# Fitting a nanobody around a loop phenylalanine

A phenylalanine sits in a loop just past the end of a helix, with a leucine on either side. It marks the site studied here on the antitoxin Xre-like helix-turn-helix domain-containing protein from Idiomarinaceae. The binder is a 118-residue nanobody, numbered sequentially rather than by an antibody scheme. Every structure and effect described comes from computer prediction, not measurement.

Target sequence: MSYALSVNPIVFKERNNAYTLNDDQVAVSRFKRILEEWGVQPALWANILVGISIQTIEAPEQKLDQRLTPDQRERLFLVASYDDALKALFLQEQHRREWIQNKHQSLDGYSPLDILTCGSLLAMDELNDYLQRIIRS

Starting nanobody: EVQLVESGGGLVQAGGSLRLSCAASGSSLSGGAARWYRQAPGKQRELVASINFDGTLKYVDSVKGRFTISRDNAENTLYLQMNSLKPEDTAVYYCWDALVALSFGDYWGQGTQVTVSS

The predicted pose of the binder on its target:
Amino acid sequence: MSYALSVNPIVFKERNNAYTLNDDQVAVSRFKRILEEWGVQPALWANILVGISIQTIEAPEQKLDQRLTPDQRERLFLVASYDDALKALFLQEQHRREWIQNKHQSLDGYSPLDILTCGSLLAMDELNDYLQRIIRS
Amino acid sequence: EVQLVESGGGLVQAGGSLRLSCAASGSSLSGGAARWYRQAPGKQRELVASINFDGTLKYVDSVKGRFTISRDNAENTLYLQMNSLKPEDTAVYYCWDALVALSFGDYWGQGTQVTVSS
Repeated sequence: MSYALSVNPIVFKERNNAYTLNDDQVAVSRFKRILEEWGVQPALWANILVGISIQTIEAPEQKLDQRLTPDQRERLFLVASYDDALKALFLQEQHRREWIQNKHQSLDGYSPLDILTCGSLLAMDELNDYLQRIIRS
Repeated sequence: EVQLVESGGGLVQAGGSLRLSCAASGSSLSGGAARWYRQAPGKQRELVASINFDGTLKYVDSVKGRFTISRDNAENTLYLQMNSLKPEDTAVYYCWDALVALSFGDYWGQGTQVTVSS
């Protein structure tokens, strides 16, 4: 049995090396706007974007002075992917907010917010896989 | 506890019409994306019609001009109007709703049987 990687290591490195500080600042600003739309309290933001302070997330143009790690960029990518997926299913912000915050049987009784704030990038990737399957169903 | 309940199927002669209905019990249907699927014996479930998140309607080619998907938010009901029915439309029909799917995963109701005789 052959094993196929879901991530190409060379492409991953090249993509991350291409990001500038300004690109990272813009991505963090988008992350903040998405979490505000979902009604996620600022106290939880640093639990999702691990290693970046709430103060930096609030004002990345002024306070983010180092390039993000690849782990941090993947977290930003996944949050943006959830936002795109939910907007493909619901026009109204309230429906998207409710799904993010409410507990669901399909997620073993956890909410997407529980998954996002637990600190595991693997759990965030699994949630993304779940969303992508529902959209394509 | 949530159930999707499809109804309105039956036996009809070719050229006839049926209107299918879908209601949720234990939850409301969302104002988001909604779909009808069908499954003929021995075949995979296939998409028939959809309402996208922005209200845009799509249909599989074989039913365009004959079927109409619609939703009544006040009645919390999804519909499929099926006109000019053909024997190849014979299948069990299932509804799909984005909120139900996202909250309960791989859940399907019992469906409603449509049988079109020549």

That phenylalanine is the target's F90, and all three of the nanobody's CDR loops meet it or its neighbor L89. CDR3 also reaches the target's H104 to S106 loop, while the binder's R35, Y37 and W96 contact the target's C-terminus. Each round makes substitutions in the working design, meaning the best one so far.

## Round 1: F53->K and A98->M

The binder's F53, in CDR2, lies against the target's A88, L89, F90 and L91, while A98 in CDR3 rests on L89 and F90. Together, the substitutions are a large predicted regression from the starting design.

The model finds no reliable placement for the binder. Lysine brings charge to a greasy patch and methionine needs more room than alanine, so either could be responsible.

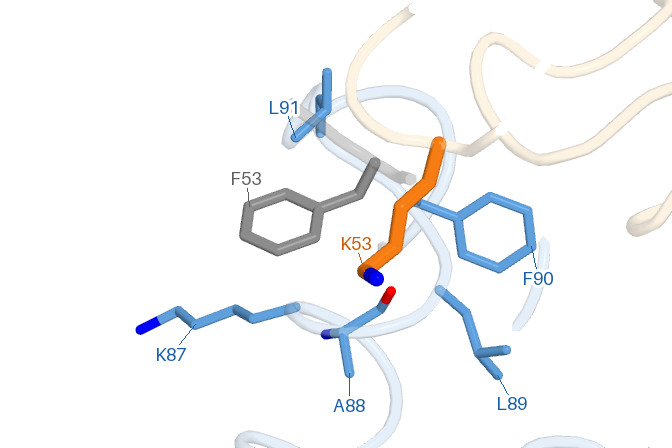
F53->K beside the target's A88, L89, F90 and L91, with the old side chain in gray, the new one in orange and target residues in blue. Each close-up shows one of several predicted models, with close polar atoms joined by dashes; the discussion ignores those that don't recur across predictions.

## Round 2: R35->S and L102->I

The binder's R35, in CDR1, hydrogen bonds to the backbone of the target's I135 and S137. L102 in CDR3 nestles among the target's L89, F90, W99 and I134. It seems this pair is strongly unfavorable to predicted binding.

No trustworthy complex emerges. Serine probably cannot match arginine's reach, and isoleucine branches closer to the backbone than leucine, but the two effects cannot be separated.

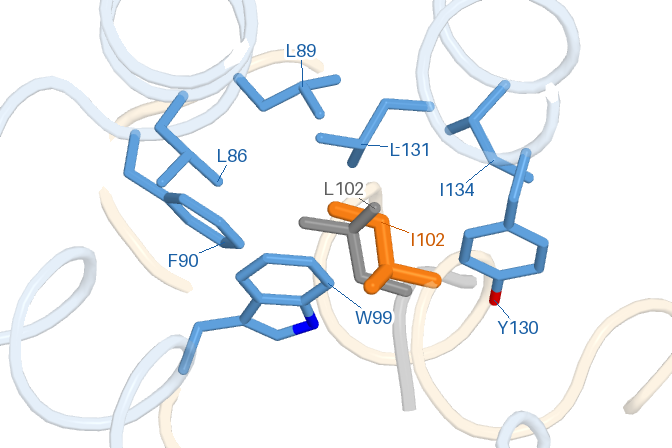
L102->I among the target's L89, F90, W99 and I134.

## Round 3: S103->T

The binder's S103, in CDR3, touches and hydrogen bonds to the target's H104, and its backbone pairs with Q105 and S106. With threonine installed, the nanobody is expected to be an inferior binder.

The backbone bonds survive, but the H104 contacts disappear. In this setting, the added methyl group may turn the hydroxyl away from the histidine.

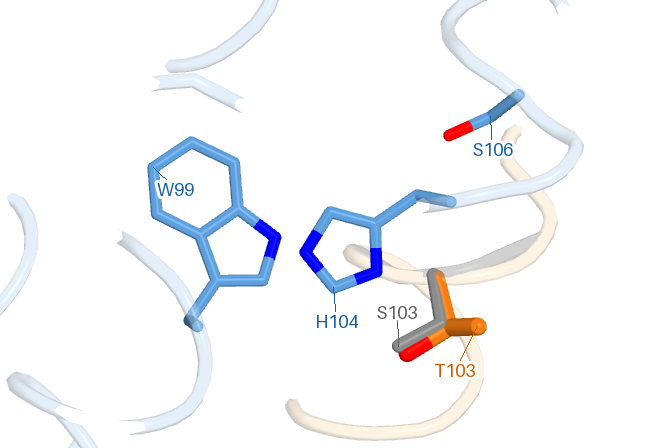
S103->T near the target's W99, H104 and S106.

## Round 4: L102->F and S103->L

These adjacent binder residues cover the target's hydrophobic cluster around F90 and the loop at H104, respectively. Compared with the working design, the variant's predicted binding is much worse.

Its position on the target is uncertain. Both side chains grow and position 103 loses its hydroxyl, so crowding or a lost hydrogen bond could contribute.

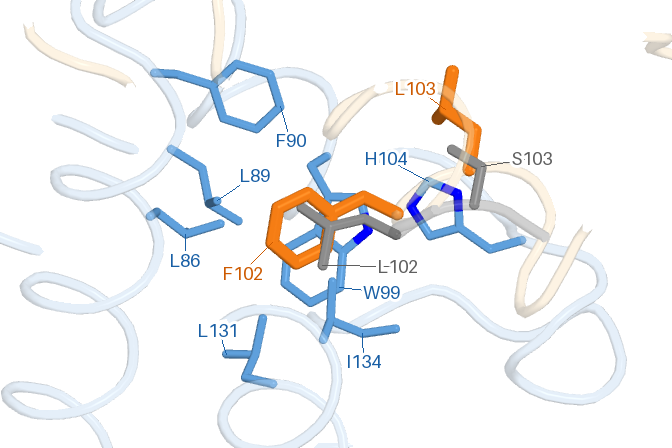
L102->F and S103->L laid onto the earlier design's pose, near the target's L89, F90, W99, H104 and I134.

## Round 5: G32->F and G105->W

The binder's G32, in CDR1, grazes the target's L89 and F90, and G105 in CDR3 brushes S106, Y130 and I134. Following these substitutions, the modelled complex is far less stable.

There is no dependable structure to inspect. Glycine permits tight turns and close approaches, and a large ring at either position may prevent them.

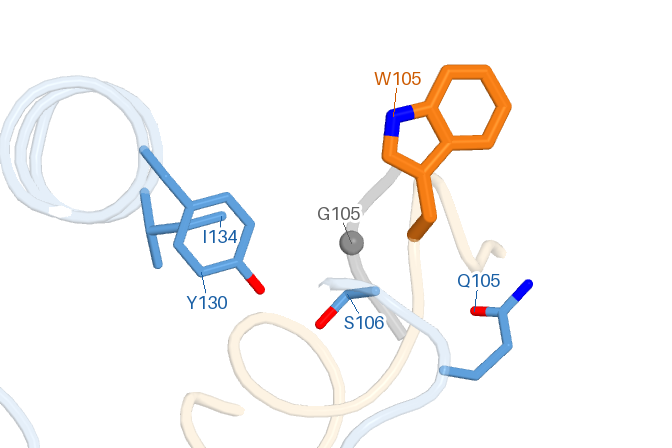
G105->W near the target's Q105, S106, Y130 and I134.

## Round 6: A33->L

The binder's A33, in CDR1, rests against the target's L89, and their backbones share a hydrogen bond. Built from the working design, the leucine variant is predicted to be much the weaker binder.

The model cannot settle on a binding mode, so contacts offer no explanation. The larger side chain may be hard to accommodate with its present neighbors.

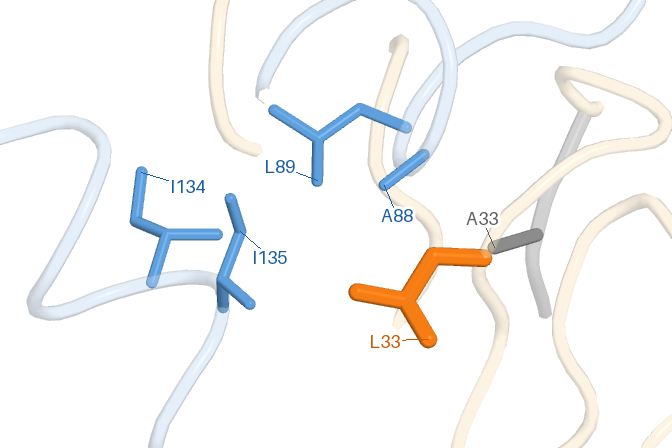
A33->L beside the target's A88, L89, I134 and I135.

## Round 7: G31->S and W96->S

The binder's G31, in CDR1, only skims the target's H95, while W96 at the base of CDR3 hydrogen bonds to S137. This pair is a steep predicted regression from the working design.

No convincing pose results. Removing tryptophan could cost both a contact and support for CDR3, although losing glycine's flexibility may also matter.

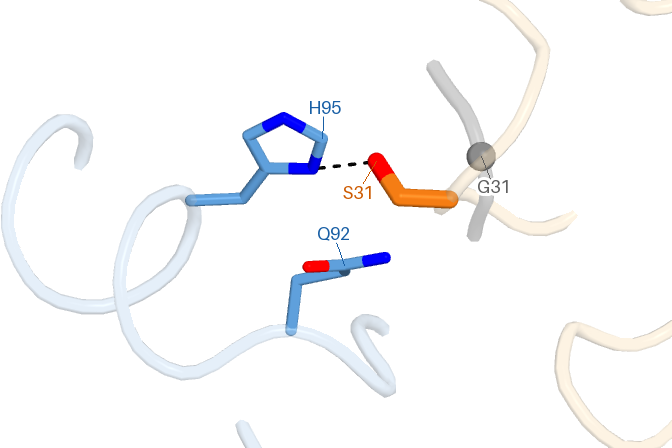
G31->S near the target's Q92 and H95.

## Round 8: R35->W

This time the binder's R35, which bonds to the backbone of the target's I135 and S137, changes alone. Tryptophan here appears highly unfavorable to predicted binding.

The binder again lacks a reliable placement. Arginine is long and flexible, with a charged tip suited to backbone oxygens near a chain's end, and a rigid ring is probably a poor stand-in.

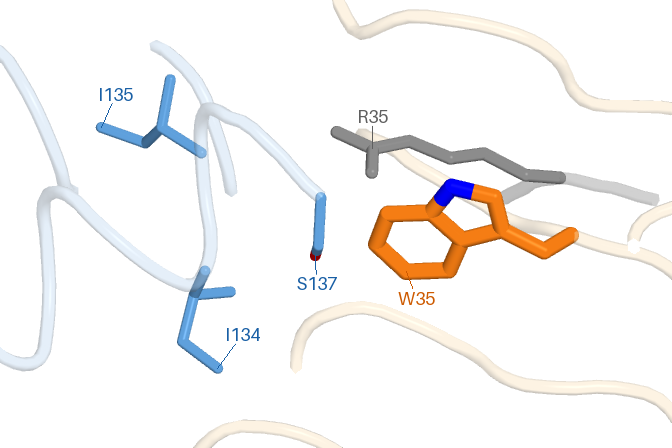
R35->W beside the target's I134, I135 and S137.

## Round 9: F53->V

The binder's F53 spans the target's A88 through L91. With valine installed, the nanobody is expected to be a superior binder, and it becomes the working design.

V53 still contacts A88, L89 and F90, though no longer L91. A compact hydrophobic side chain may cover the patch while letting nearby loops settle more comfortably. Touching more residues is not automatically an advantage.

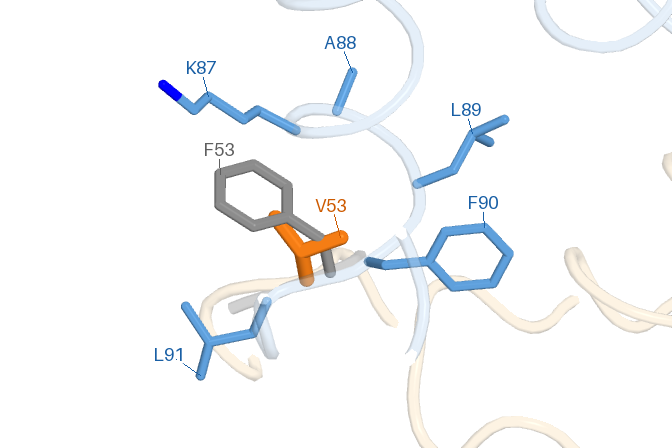
F53->V against the target's A88, L89, F90 and L91.

## Round 10: L102->H

The binder's L102 now contacts the target's L89, F90, W99, L131 and I134, with backbone hydrogen bonds to W99, S106 and Y130. Against the working design, the histidine variant's predicted binding is far worse.

No credible pose is found. This substitution isolates position 102, and it suggests that a flat, polar ring suits this largely nonpolar pocket poorly.

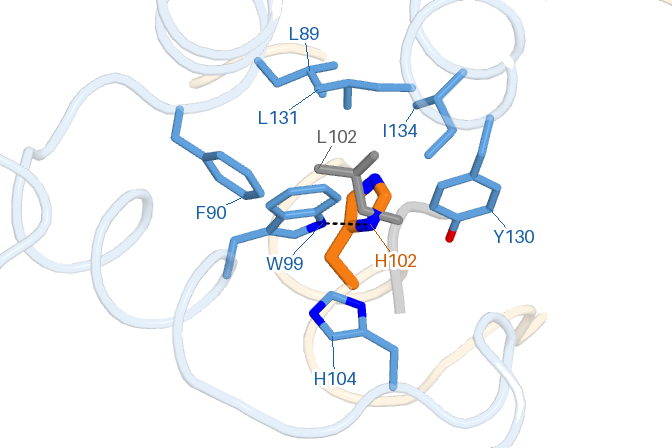
L102->H among the target's L89, F90, W99, L131 and I134.

## Round 11: A33->L and S103->T

The binder's A33 still pairs with the target's L89, while S103 now hydrogen bonds only to S106. Following both substitutions, the modelled complex is more stable, and both are carried forward.

L33 keeps the L89 contacts, and T103 pairs its backbone with the target's Q105 and S106. Elsewhere, the binder's R35 gains a bond to the I134 backbone and contact with S137, and V53 reaches L91. The binder's S30 leaves F90, and its Y37 leaves S137.

Each substitution hurt when made alone in the starting design. They may complement each other, or V53 may have changed the fit, since S103 no longer has an H104 bond to lose. Neither can take sole credit.

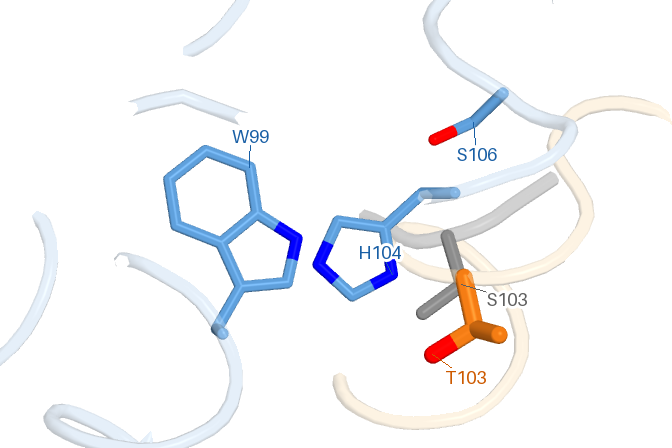
S103->T near the target's W99, H104 and S106.

## Round 12: L102->Y and F104->L

The binder's L102 sits among the target's L89, F90, W99, Y130 and I134, whereas its F104, also in CDR3, only brushes Q105 and S106. The variant is predicted to be a far weaker binder than the working design.

No reliable complex is produced. Tyrosine's bulk and hydroxyl are plausible culprits in that pocket, but the change at 104 could also unsettle the loop.

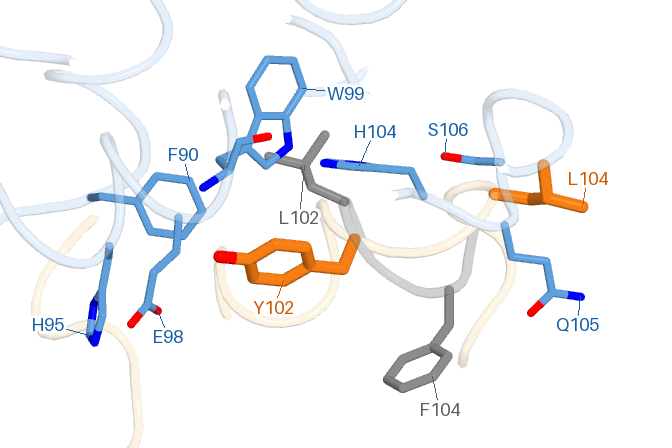
L102->Y and F104->L near the target's F90, W99, H104, Q105 and S106.

## Round 13: V53->E and L102->T

The binder's V53 covers the target's A88 through L91, and L102 occupies the pocket beside F90. The pair is a predicted regression from the working design.

E53 leaves A88 and L89, forming hydrogen bonds to the target's H95 and the backbone of L91 and Q92. T102 bonds to the target's W99 and still touches I134, but loses L89 and F90. The binder's T103 gains H104, while R35 loses its hold on I134, I135 and S137. The new polar contacts apparently do not repay the lost packing and anchoring.

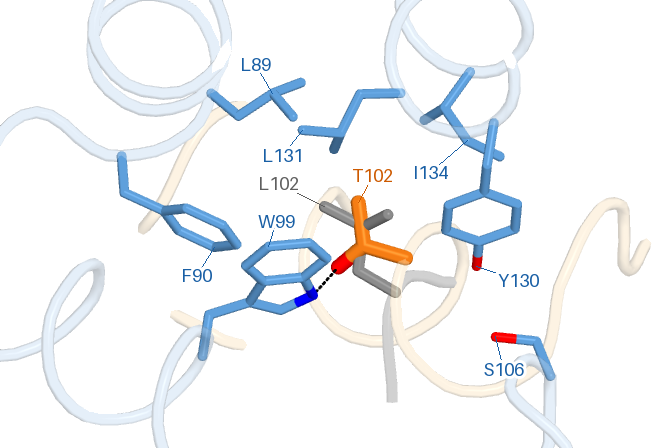
L102->T among the target's L89, F90, W99, Y130 and I134.

## Round 14: S30->T and L99->W

The binder's S30, in CDR1, makes glancing contact with the target's Q92 and H95, and L99 in CDR3 lies on F90 and H95. These substitutions look favorable to predicted binding, and both join the working design.

T30 now rests against H95 and hydrogen bonds to it. The binder's new W99 keeps F90 and H95, presumably offering their rings a broader surface. Either change, or both, could supply the gain.

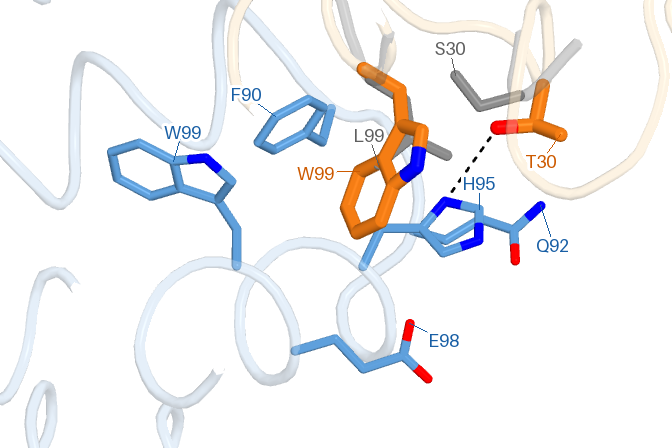
L99->W and S30->T around the target's F90, Q92 and H95.

## Round 15: A101->I

The binder's A101, in CDR3, has only light contact with the target's S106 and Y130. With isoleucine installed, the nanobody is expected to be a roughly equivalent binder, so alanine stays.

I101 also grazes I134 but packs firmly against nothing. Extra hydrophobic bulk probably adds little unless it becomes buried.

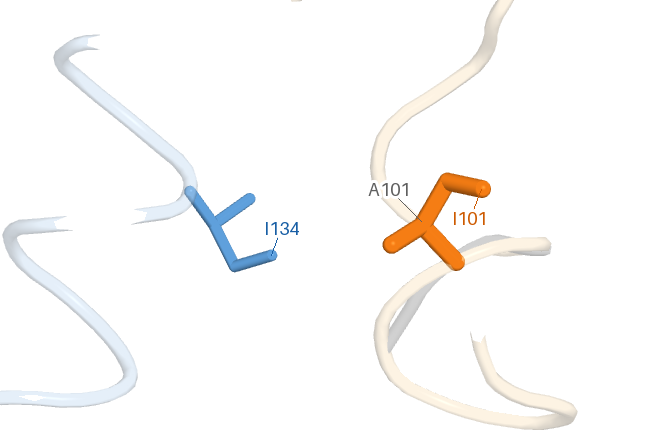
A101->I near the target's I134.

## Round 16: L33->F

The binder's L33 lies against the target's L89 and shares a backbone hydrogen bond with it. Relative to the working design, the phenylalanine variant's predicted binding is much worse.

F33 retains both interactions, so the contacts do not explain the drop. A rigid ring may fit the space less well than leucine.

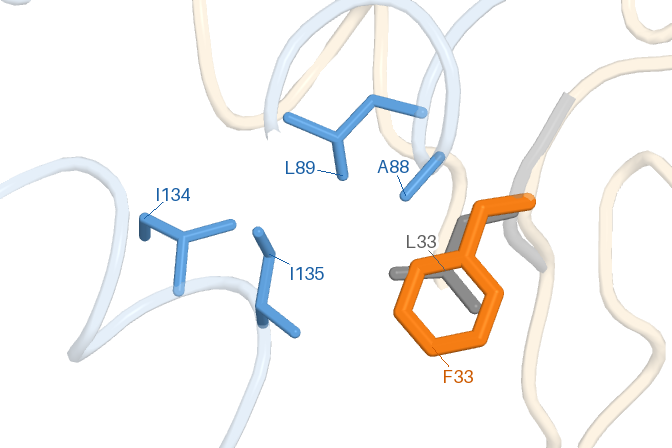
L33->F beside the target's A88, L89, I134 and I135.

## Round 17: L33->I

The binder's L33, partner of the target's L89, now becomes its isomer. Following this substitution, the modelled complex is far less stable.

I33 keeps the L89 contacts, but others shift. The binder's R35 loses its bond to I134, its W99 leaves H95, and L102 stops packing against Y130. New backbone bonds from the binder's G31, L102 and T103 to H95, Y130 and S106, respectively, evidently do not compensate. Branching next to the backbone may nudge the whole interface.

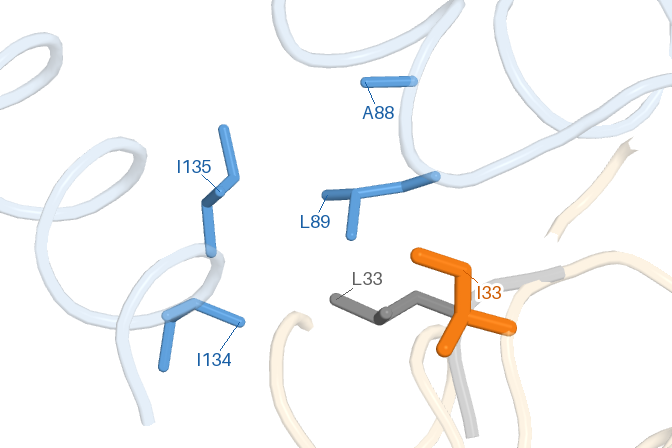
L33->I beside the target's A88, L89, I134 and I135.

## Round 18: W99->T and F104->N

The binder's W99 covers the target's F90 and H95, and its F104 skims Q105 and S106. Built from the working design, this variant is predicted to be much the weaker binder.

T99 keeps F90 but loses H95, and N104 only grazes S106. Reduced coverage of H95 is a likely cost, though F104 may also help shape CDR3.

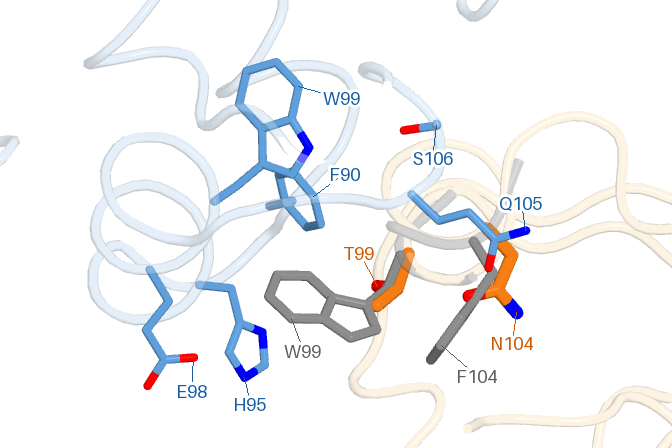
W99->T and F104->N near the target's F90, H95, Q105 and S106.

## What this target wants

The best design comes from round 14. It carries S30->T, A33->L, F53->V, L99->W and S103->T, has a confidently modelled interface, and is predicted to bind far better than the start.

Final nanobody: EVQLVESGGGLVQAGGSLRLSCAASGSSLTGGLARWYRQAPGKQRELVASINVDGTLKYVDSVKGRFTISRDNAENTLYLQMNSLKPEDTAVYYCWDAWVALTFGDYWGQGTQVTVSS

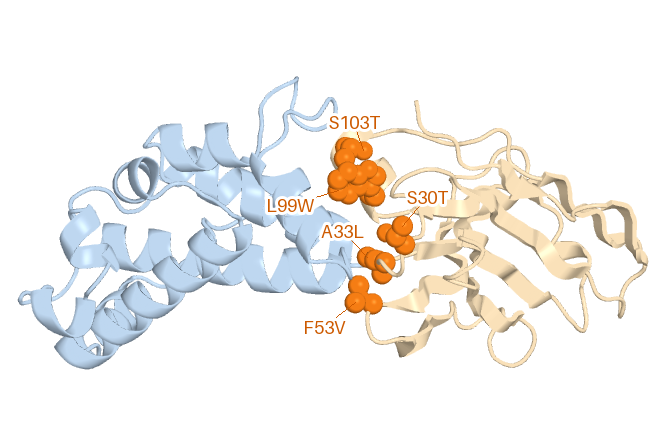
The final complex, with the target in pale blue, the binder in pale orange and side chains that differ from the start as orange spheres.

The predictions favor well-fitted hydrophobic side chains around the target's L89 and F90. On the binder, that means compact valine at 53, leucine at 102 and, with V53 and T103 present, leucine at 33. Alanine at 98 completes the patch, though it was never changed alone.

Around that core, they favor the binder's T30 and W99 together against the target's H95, which S27 also hydrogen bonds to. The binder's R35 holds the backbone of I134 and I135, W96 rests on I134, and T103 pairs its backbone with Q105 and S106.

The predictions argue against histidine at binder position 102, tryptophan at 35, and phenylalanine or isoleucine at 33. Other replacements at 102, charges at 53 and large rings in place of the loop glycines lost ground only in combinations, so those warnings are less certain. Extra bulk at 101 brings no predicted benefit. Above all, they favor a hydrophobic core matched in shape, with polar contacts at its rim.